# Mutating a nanobody against a Trm112 family protein

A lone histidine, set on a strand near loops rich in acidic residues, marks the site studied here. The target is a Trm112 family protein from Pirellulaceae, possibly one domain of it, and the binder is a nanobody. All structures and binding outcomes below come from a structure prediction model, not from experiments.

Target sequence: MIDEKLLKWVRCPITGQNLHPADDSLLTALNEKISAGDLRDRSDQLVGESLQGGLVSENAEYLYPVRGGIPSLVADAAIELGD

Starting nanobody: EVQLVESGGGVVQPGGSLRLSCVASRISLEFNIMAWYRQTPGNQRDWLATISSRGRESYADSVKGRFTVSRDNAKNTVYLQMNSLRPEDTALYYCRDFVYGYWGQGTLVTVSS

Folding the sequences together gives this model.
């Protein structure tokens, strides 16, 4: 789990918005796509490892994977939600 | 077929209020993240408000304090309450889901004297 105190210091690298932890239901839906080989990040790389967590922009358009408590806060690693 | 259908748009004077509805069919909104956007001619869709599956609300600065997003999972519906409307709020308003990626058709809001 990411330290929630850090959330007030980090921003979405694409939009500048605050970030919030992803709900479990969203992670489940994304992990089903990962298992099916159907999820790509913004660099068009297949997401092959399941998500333990994610940080979601306020507009919900971008999710940044969190693995081992470490978020991938770069635009290329973002997952565009709603695909 | 899955559909998101917006309604409640219309013509209103500045300072007025409207309540938009977005009804989903063939998908459940209960565990979904829903958002409202608007679009003026020649521009990209602008994000306005998001409501998470657990009810957390987020707003763009341009509408904060005037617009309220809410959900009623029993009716499979998301709402946008728009108060203190201004001429610059004139736009086509869309709802969107983030789990399945559907958009509604849009409902037109015109704010003019």
């Amino acid at each position: 789990m990411i330290d929630e105190k850090l959330l007030k210091w980090v921003r979405c690298p694409i939009t500048g918005q605050n970030l919030h932890p992803a709900d479990d239901s969203l992670l489940t839906a994304l992990n089903e796509k990962i298992s099916a080989g159907d999820l790509r990040d913004r660099s068009d790389q297949l997401v092959g490892e399941s998500l333990q967590g994610g940080l979601v922009s306020e507009n919900a358009e971008y999710l940044y994977p969190v693995r081992g408590g470490i978020p991938s806060l770069v635009a290329d690693a973002a997952i565009e939600l709603g695909d | 077929e899955v559909q998101l259908v917006e309604s409640g748009g219309g013509v209103v004077q500045p300072g007025g209020s409207l309540r938009l509805s977005c009804v989903a069919s063939r998908i459940s909104l209960e565990f979904n993240i829903m958002a409202w956007y608007r679009q003026t001619p020649g521009n990209q869709r602008d994000w306005l408000a998001t409501i998470s599956s657990r009810g957390r609300e987020s707003y763009a600065d341009s509408v904060k304090g005037r617009f309220t997003v809410s959900r009623d999972n029993a009716k499979n519906t998301v709402y946008l309450q728009m108060n203190s409307l201004r001429p610059e709020d004139t736009a086509l308003y869309y709802c969107r889901d983030f789990v399945y990626g559907y958009w509604g058709q849009g409902t037109l809001v015109t704010v003019s004297s």

Numbering runs sequentially along each chain, without an antibody numbering scheme. Each candidate is made from the baseline, the best design so far, and compared with it. All mutations are in the binder.

## Candidate 1

S58G removes a CDR2 side chain that packs against the target's Glu58. How does binding respond?

Prediction: The candidate is expected to be a much weaker binder, and no reliable pose emerges. Glycine probably gives up the packing and loosens the backbone. The starting design remains the baseline.

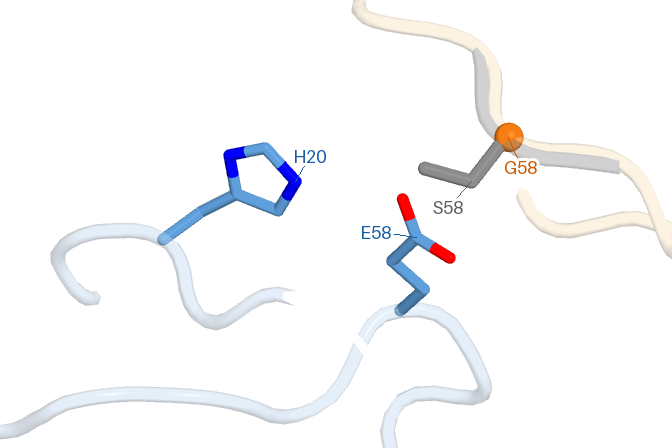
S58G overlaid on the baseline pose, with the old side chain gray, the new residue orange and the target's His20 and Glu58 blue. Only one of the repeated predictions is pictured each time, with dashes for its possible hydrogen bonds; some don't hold up in repeat predictions, and the text doesn't count them.

## Candidate 2

The binder's Arg56, in CDR2, lies against the target's His20. What does R56S do?

Prediction: Predicted affinity is lower, and the complex is too uncertain to assign contacts. Serine is likely too short to cover the histidine ring. Arginine stays.

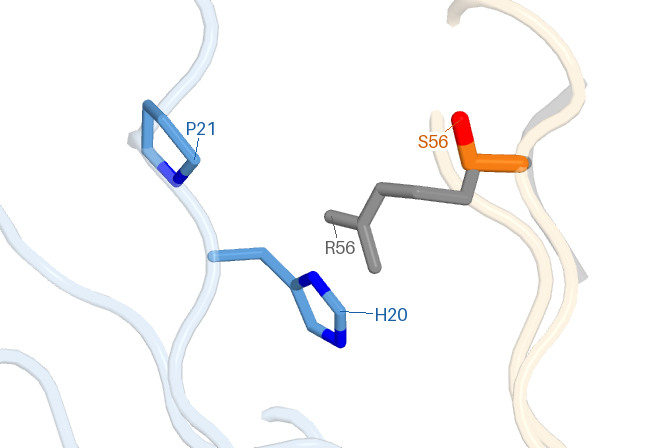
R56S near the target's His20 and Pro21.

## Candidate 3

R56T puts a branched side chain in place of the same arginine on the target's His20. How does it compare?

Prediction: It is predicted to bind more weakly than the baseline, again without a dependable pose, and is dropped. Both short replacements suggest that arginine's reach matters, or perhaps its positive charge on this acidic target.

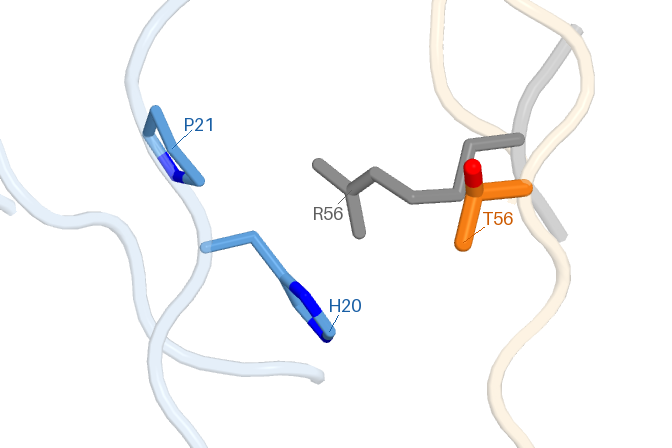
R56T beside the target's His20 and Pro21.

## Candidate 4

T50I replaces a CDR2 threonine that hydrogen bonds to the backbone of the target's Glu58. D97Y replaces a CDR3 aspartate that grazes the target's Gly82. What is their joint effect?

Prediction: The pair is computed to be highly unfavorable and is discarded, with no trustworthy pose. Isoleucine lacks the hydroxyl for that hydrogen bond, but the bulky tyrosine could also be responsible.

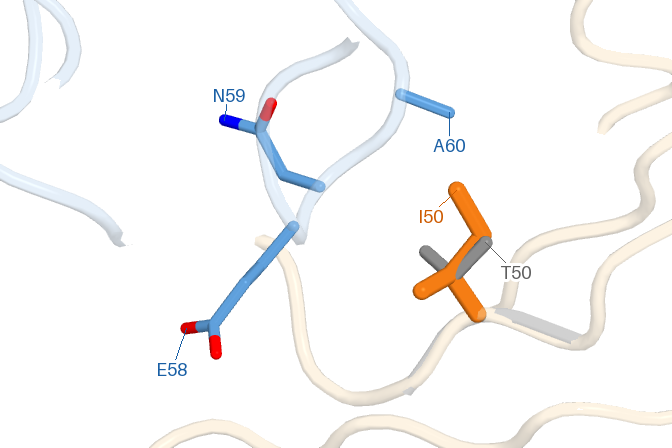
T50I overlaid on the baseline pose, with the target's Glu58, Asn59 and Ala60.

## Candidate 5

T50I, at the threonine bonded to the target's Glu58 backbone, now comes with G101N, at a CDR3 glycine in marginal contact with the target's Gly82. What follows?

Prediction: Predicted affinity is far lower, the placement is uncertain, and neither mutation is kept. The missing hydroxyl is a shared suspect in both pairs, though T50I is never tested alone.

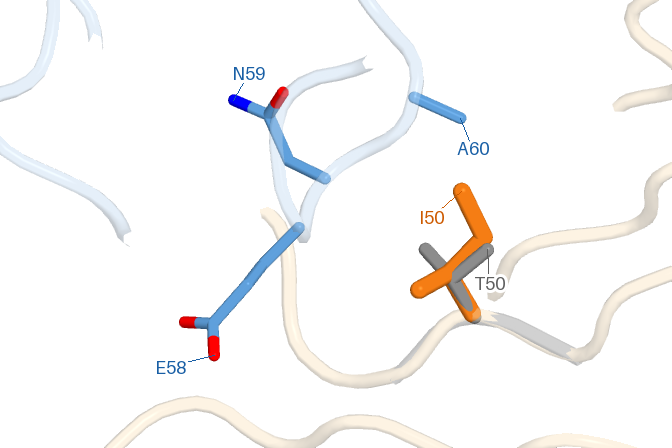
T50I laid onto the baseline pose near the target's Glu58, Asn59 and Ala60.

## Candidate 6

The binder's Phe98, in CDR3, packs against the target's Ala60, Glu61 and Leu81, and its backbone hydrogen bonds to that of the target's Gly82. What happens with F98W?

Prediction: The mutation is predicted to be strongly deleterious, leaving no credible pose. The larger ring may not fit between these two target loops. The baseline stands.

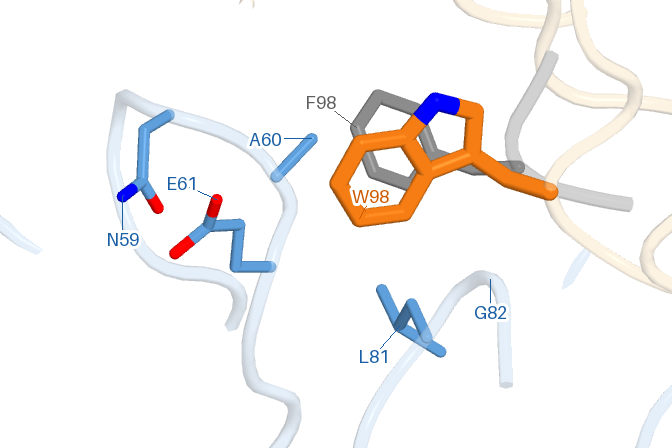
F98W among the target's Asn59, Ala60, Glu61, Leu81 and Gly82.

## Candidate 7

S52R places a positive charge in CDR2, where serine only brushes the target's Asp23. How does affinity change?

Prediction: The candidate is expected to be a weaker binder and is set aside. Yet arginine forms a salt bridge with the target's Asp23 and a hydrogen bond to its Pro21 backbone. These contacts do not explain the result, though ordering and desolvating a long side chain may cost more than they return.

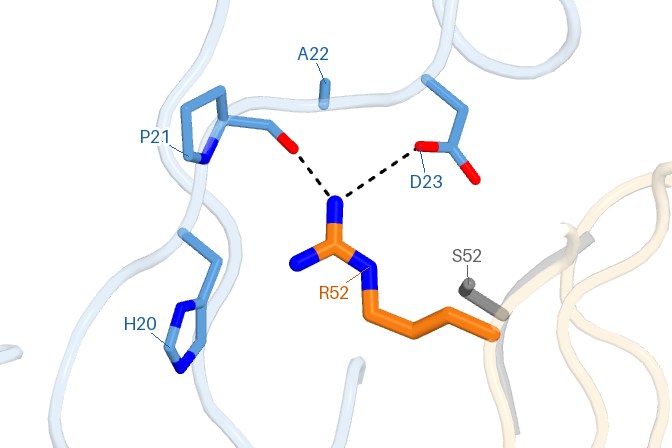
S52R with the target's His20, Pro21, Ala22 and Asp23.

## Candidate 8

R56I replaces the arginine resting on the target's His20, and F98L replaces the ring against its Ala60, Glu61 and Leu81. How do these two aliphatic residues fare?

Prediction: The candidate is predicted to bind much more weakly and cannot be placed reliably. Two packing contacts change at once, so this pair cannot apportion the loss. Neither is retained.

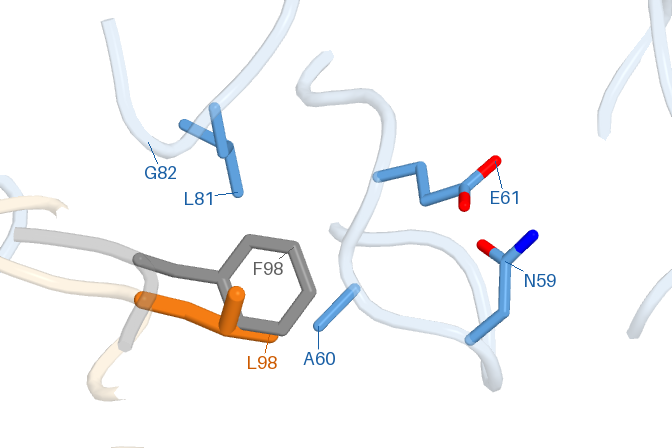
F98L beside the target's Asn59, Ala60, Glu61, Leu81 and Gly82.

## Candidate 9

F98L now comes alone, at the phenylalanine contacting the target's Ala60, Glu61, Leu81 and Gly82. What does it do by itself?

Prediction: It is computed to be very unfavorable, with no settled pose, and could account for the previous result. Hydrophobicity alone seems insufficient here, and leucine's forked shape may fit poorly. The baseline is unchanged.

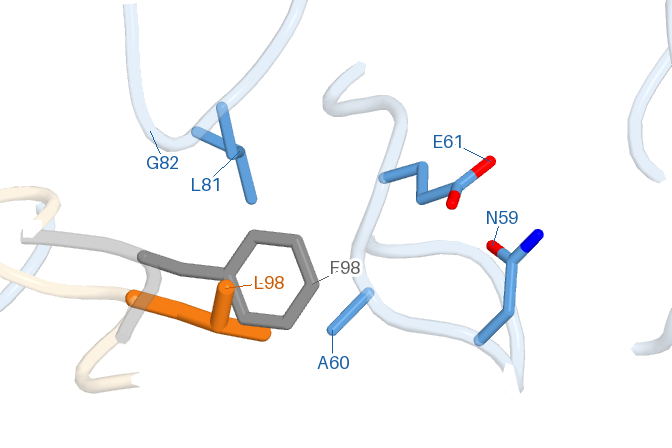
F98L with the target's Asn59 to Glu61, Leu81 and Gly82.

## Candidate 10

S52T adds a methyl group to the CDR2 serine that grazes the target's Asp23. Does it matter?

Prediction: Predicted affinity is higher, and S52T joins the baseline. Threonine still makes only glancing contact, but the binder's Arg54 now packs against the target's Asp23. A small branched residue may steady the loop in a way that the long arginine tried here does not.

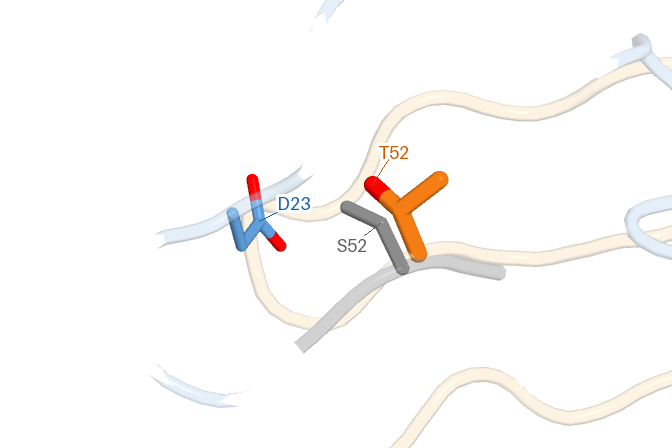
S52T next to the target's Asp23.

## Candidate 11

D97R reverses a CDR3 charge at the edge of the target's Gly82. F98N puts a short amide where the ring meets the target's Ala60, Glu61 and Leu81. What results?

Prediction: The combination is predicted to be severely deleterious, yields no reliable pose and is dropped. Asparagine may be too short to fill the space, or the charge reversal may disturb CDR3.

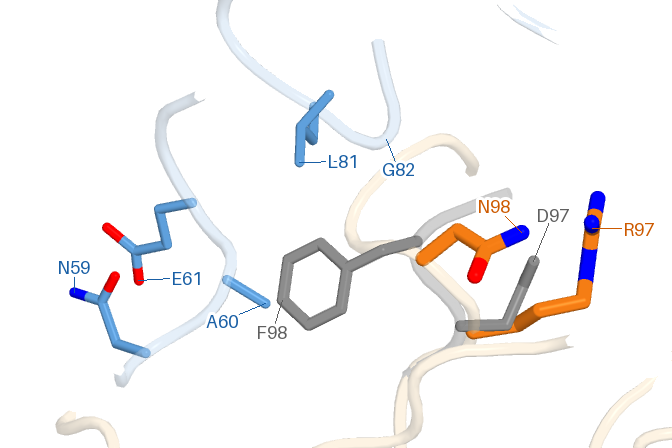
F98N and D97R overlaid on the baseline pose, with the target's Asn59, Ala60, Glu61, Leu81 and Gly82.

## Candidate 12

F98L is applied to the baseline carrying Thr52, where the binder's Phe98 still meets the target's Ala60, Glu61, Leu81 and Gly82. Does the background change the answer?

Prediction: Predicted affinity is again far lower, with an uncertain pose. The CDR2 change apparently cannot offset a poor fit in CDR3, and leucine is discarded.

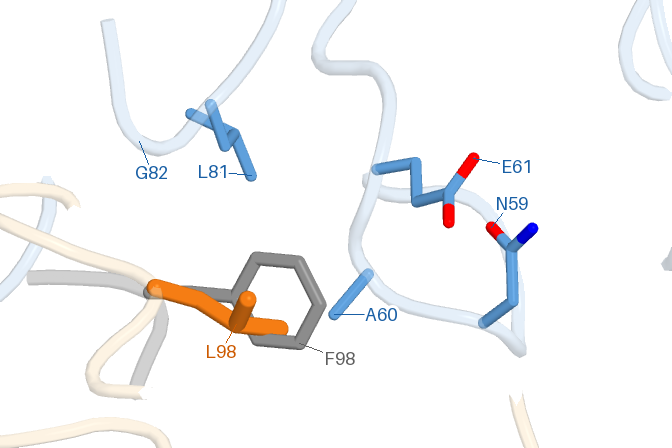
F98L near the target's Asn59, Ala60, Glu61, Leu81 and Gly82.

## Candidate 13

The binder's Ser53, in CDR2, hydrogen bonds to the target's Asp23. What is the effect of S53H?

Prediction: The candidate is expected to be a far weaker binder and is not kept. Histidine preserves the bond and packs on the aspartate, and the binder's Thr50 gains a bond to the target's Asn59 backbone, but the binder's Arg54 loses its packing on the aspartate. The ring may crowd the loop, although the contacts hardly explain so large a loss.

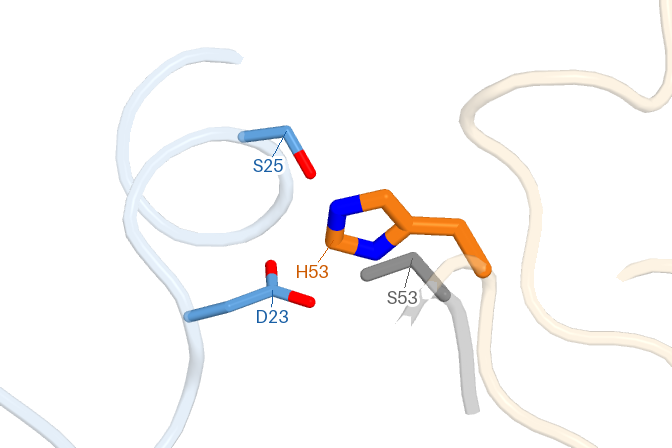
S53H beside the target's Asp23 and Ser25.

## Candidate 14

S58L puts a larger, nonpolar side chain where the binder's serine packs on the target's Glu58. How does it fare?

Prediction: It is predicted to bind much more weakly, with no dependable pose. A branched aliphatic group with no hydroxyl may suit this polar patch poorly. The baseline holds.

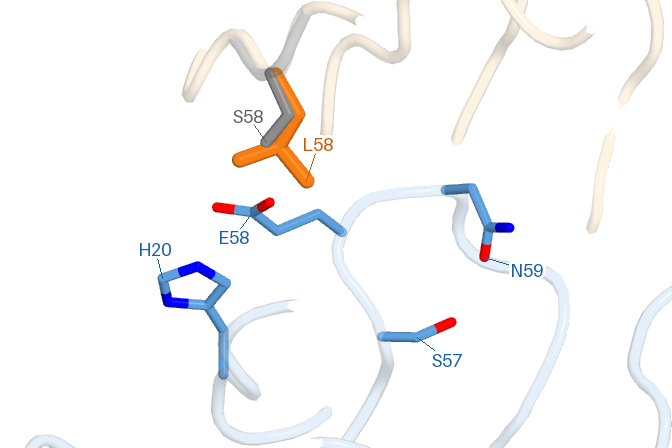
S58L overlaid on the baseline pose, with the target's His20, Ser57, Glu58 and Asn59.

## Candidate 15

In this baseline, the binder's Arg96 in CDR3 hydrogen bonds to the target's Gly82 backbone and forms a salt bridge with its Asp83. The binder's Gly101 just reaches the same target glycine. What do R96S and G101S do together?

Prediction: They are computed to be strongly unfavorable, leave the pose unresolved and are dropped. Losing a positive charge beside the target's acidic end is a plausible cause, but replacing the glycine may matter as much.

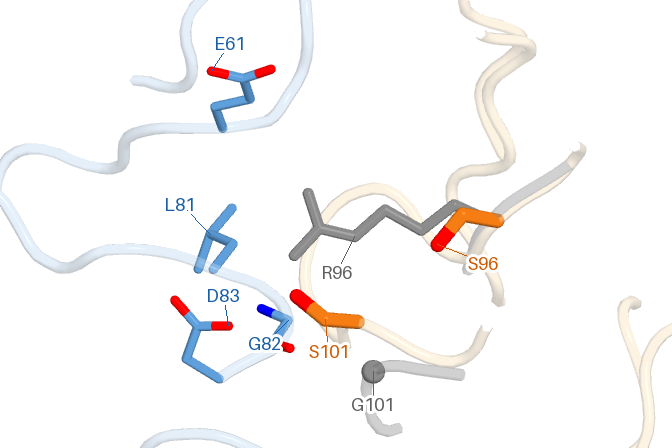
R96S and G101S laid onto the baseline pose, with the target's Glu61, Leu81, Gly82 and Asp83.

## Candidate 16

R54S shortens the CDR2 arginine packed on the target's Asp23, while S58Y enlarges the serine packed on its Glu58. What is the net effect?

Prediction: The candidate is predicted to bind more tightly and becomes the baseline. The binder's Ser54 hydrogen bonds to the target's Asp23 through both backbone and side chain, and its Ser53 adds a backbone bond to that aspartate and a bond to the target's Ser25. The binder's Tyr58 packs on the target's His20 and Glu58. A flat, polar ring may span this patch as glycine and leucine cannot, but neither mutation can be credited alone.

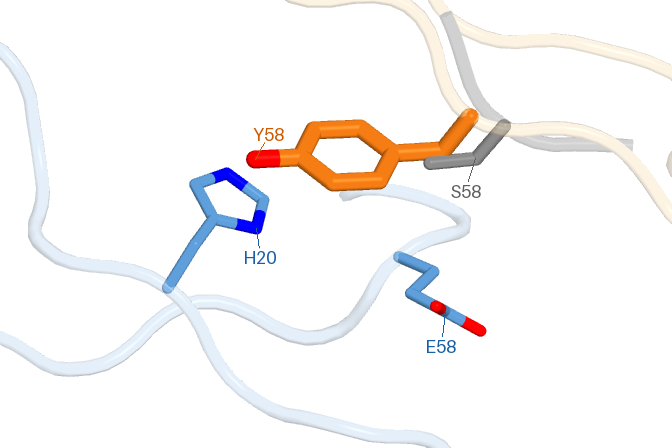
S58Y with the target's His20 and Glu58.

## Candidate 17

The binder's Arg96 now only skims the target's Glu61, Leu81 and Gly82, and its Gly101 still grazes that glycine. What happens with R96F and G101D?

Prediction: Predicted affinity is much lower, no reliable pose appears, and both are discarded. The pair removes a positive charge and adds a negative one near the target's acidic residues, which may cause repulsion. Losing glycine's flexibility is another possibility.

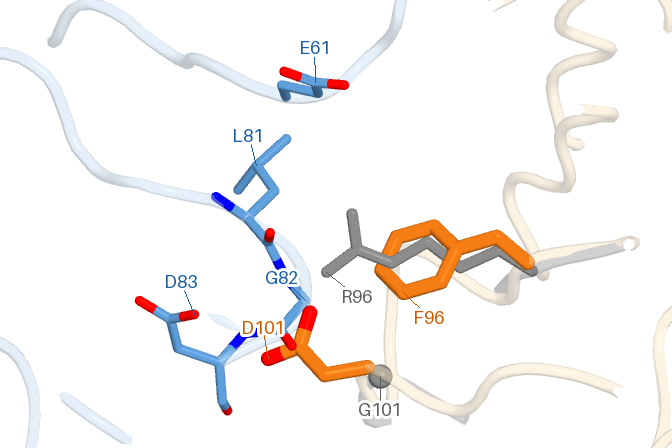
R96F and G101D overlaid on the baseline pose, with the target's Glu61, Leu81, Gly82 and Asp83.

## Candidate 18

F98Q puts a long amide in place of the CDR3 ring that packs on the target's Ala60, Glu61 and Leu81. How does binding respond?

Prediction: The mutation is predicted to be beneficial and enters the baseline. Glutamine packs on the target's Ala60, keeps the backbone bond to its Gly82 and adds a hydrogen bond to its Asn59 backbone. The binder's Ile33 and Tyr37 gain packing on the target's Leu26 and Glu61, respectively. The binder's Tyr58 gains a hydrogen bond to the target's His20, while its Ser53 loses the backbone bond to the target's Asp23. Glutamine may offer a slim, polar reach that tryptophan, leucine and the shorter asparagine lack.

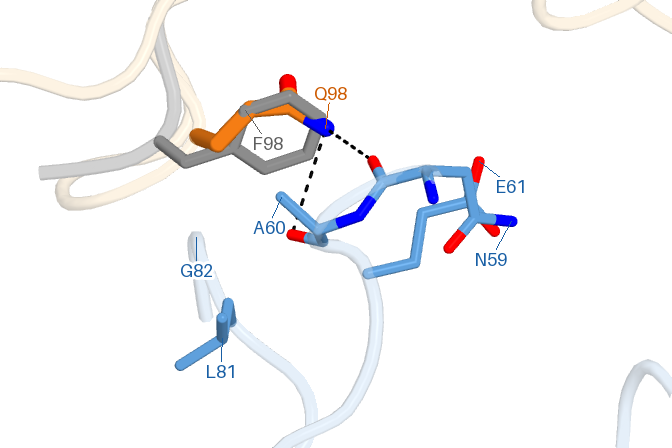
F98Q among the target's Asn59, Ala60, Glu61, Leu81 and Gly82.

## Candidate 19

G101Q adds a side chain to the CDR3 glycine that lightly touches the target's Gly82. What does this change do alone?

Prediction: The candidate is expected to be a much weaker binder, has no credible pose and is not kept. So faint a contact explains little. The loop may need glycine's small size or backbone freedom, which would also fit the pairs containing asparagine, serine or aspartate here.

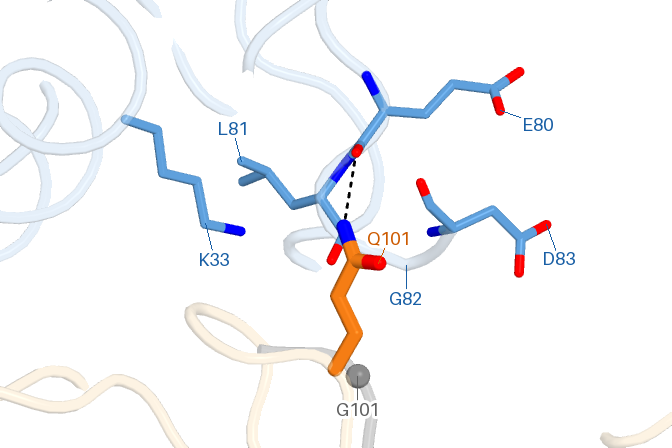
G101Q near the target's Lys33, Glu80, Leu81, Gly82 and Asp83.

## What the target wants

The best design is candidate 18, carrying S52T, R54S, S58Y and F98Q. Its interface is modelled with confidence, and its predicted affinity is far higher than the starting design's.

Final nanobody: EVQLVESGGGVVQPGGSLRLSCVASRISLEFNIMAWYRQTPGNQRDWLATITSSGREYYADSVKGRFTVSRDNAKNTVYLQMNSLRPEDTALYYCRDQVYGYWGQGTLVTVSS

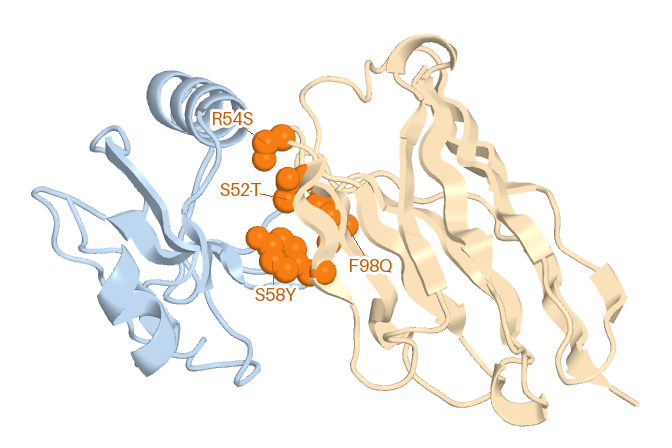
The final complex, with the target pale blue, the binder pale orange and the side chains that differ from the start as orange spheres.

Around the target's Asp23 and Ser25, the predictions favor small hydroxyl residues: the binder's Thr52, with Ser53 and Ser54 supplying hydrogen bonds. At the target's His20 and Glu58, they favor a polar aromatic, the binder's Tyr58, with the long Arg56 retained and Thr50 bonding to the target backbone. Between the target's Asn59 and Gly82, they favor a slender amide, the binder's Gln98, with Arg96 bonding to the target's Leu81 backbone.

Unmutated binder positions complete the interface. Framework Tyr37 and Trp47 cover the target's Glu61, Glu58 and Asn59, while Phe31, Ile33, Val99 and Tyr100 meet the target helix at Ser25, Leu26 and Lys33.

In the binder, the predictions argue against arginine at 52, histidine at 53, short residues at 56, glycine or leucine at 58, tryptophan or leucine at 98, and replacing Gly101. Changes to Thr50, Arg96 and Asp97 also look risky, though they appear only in pairs.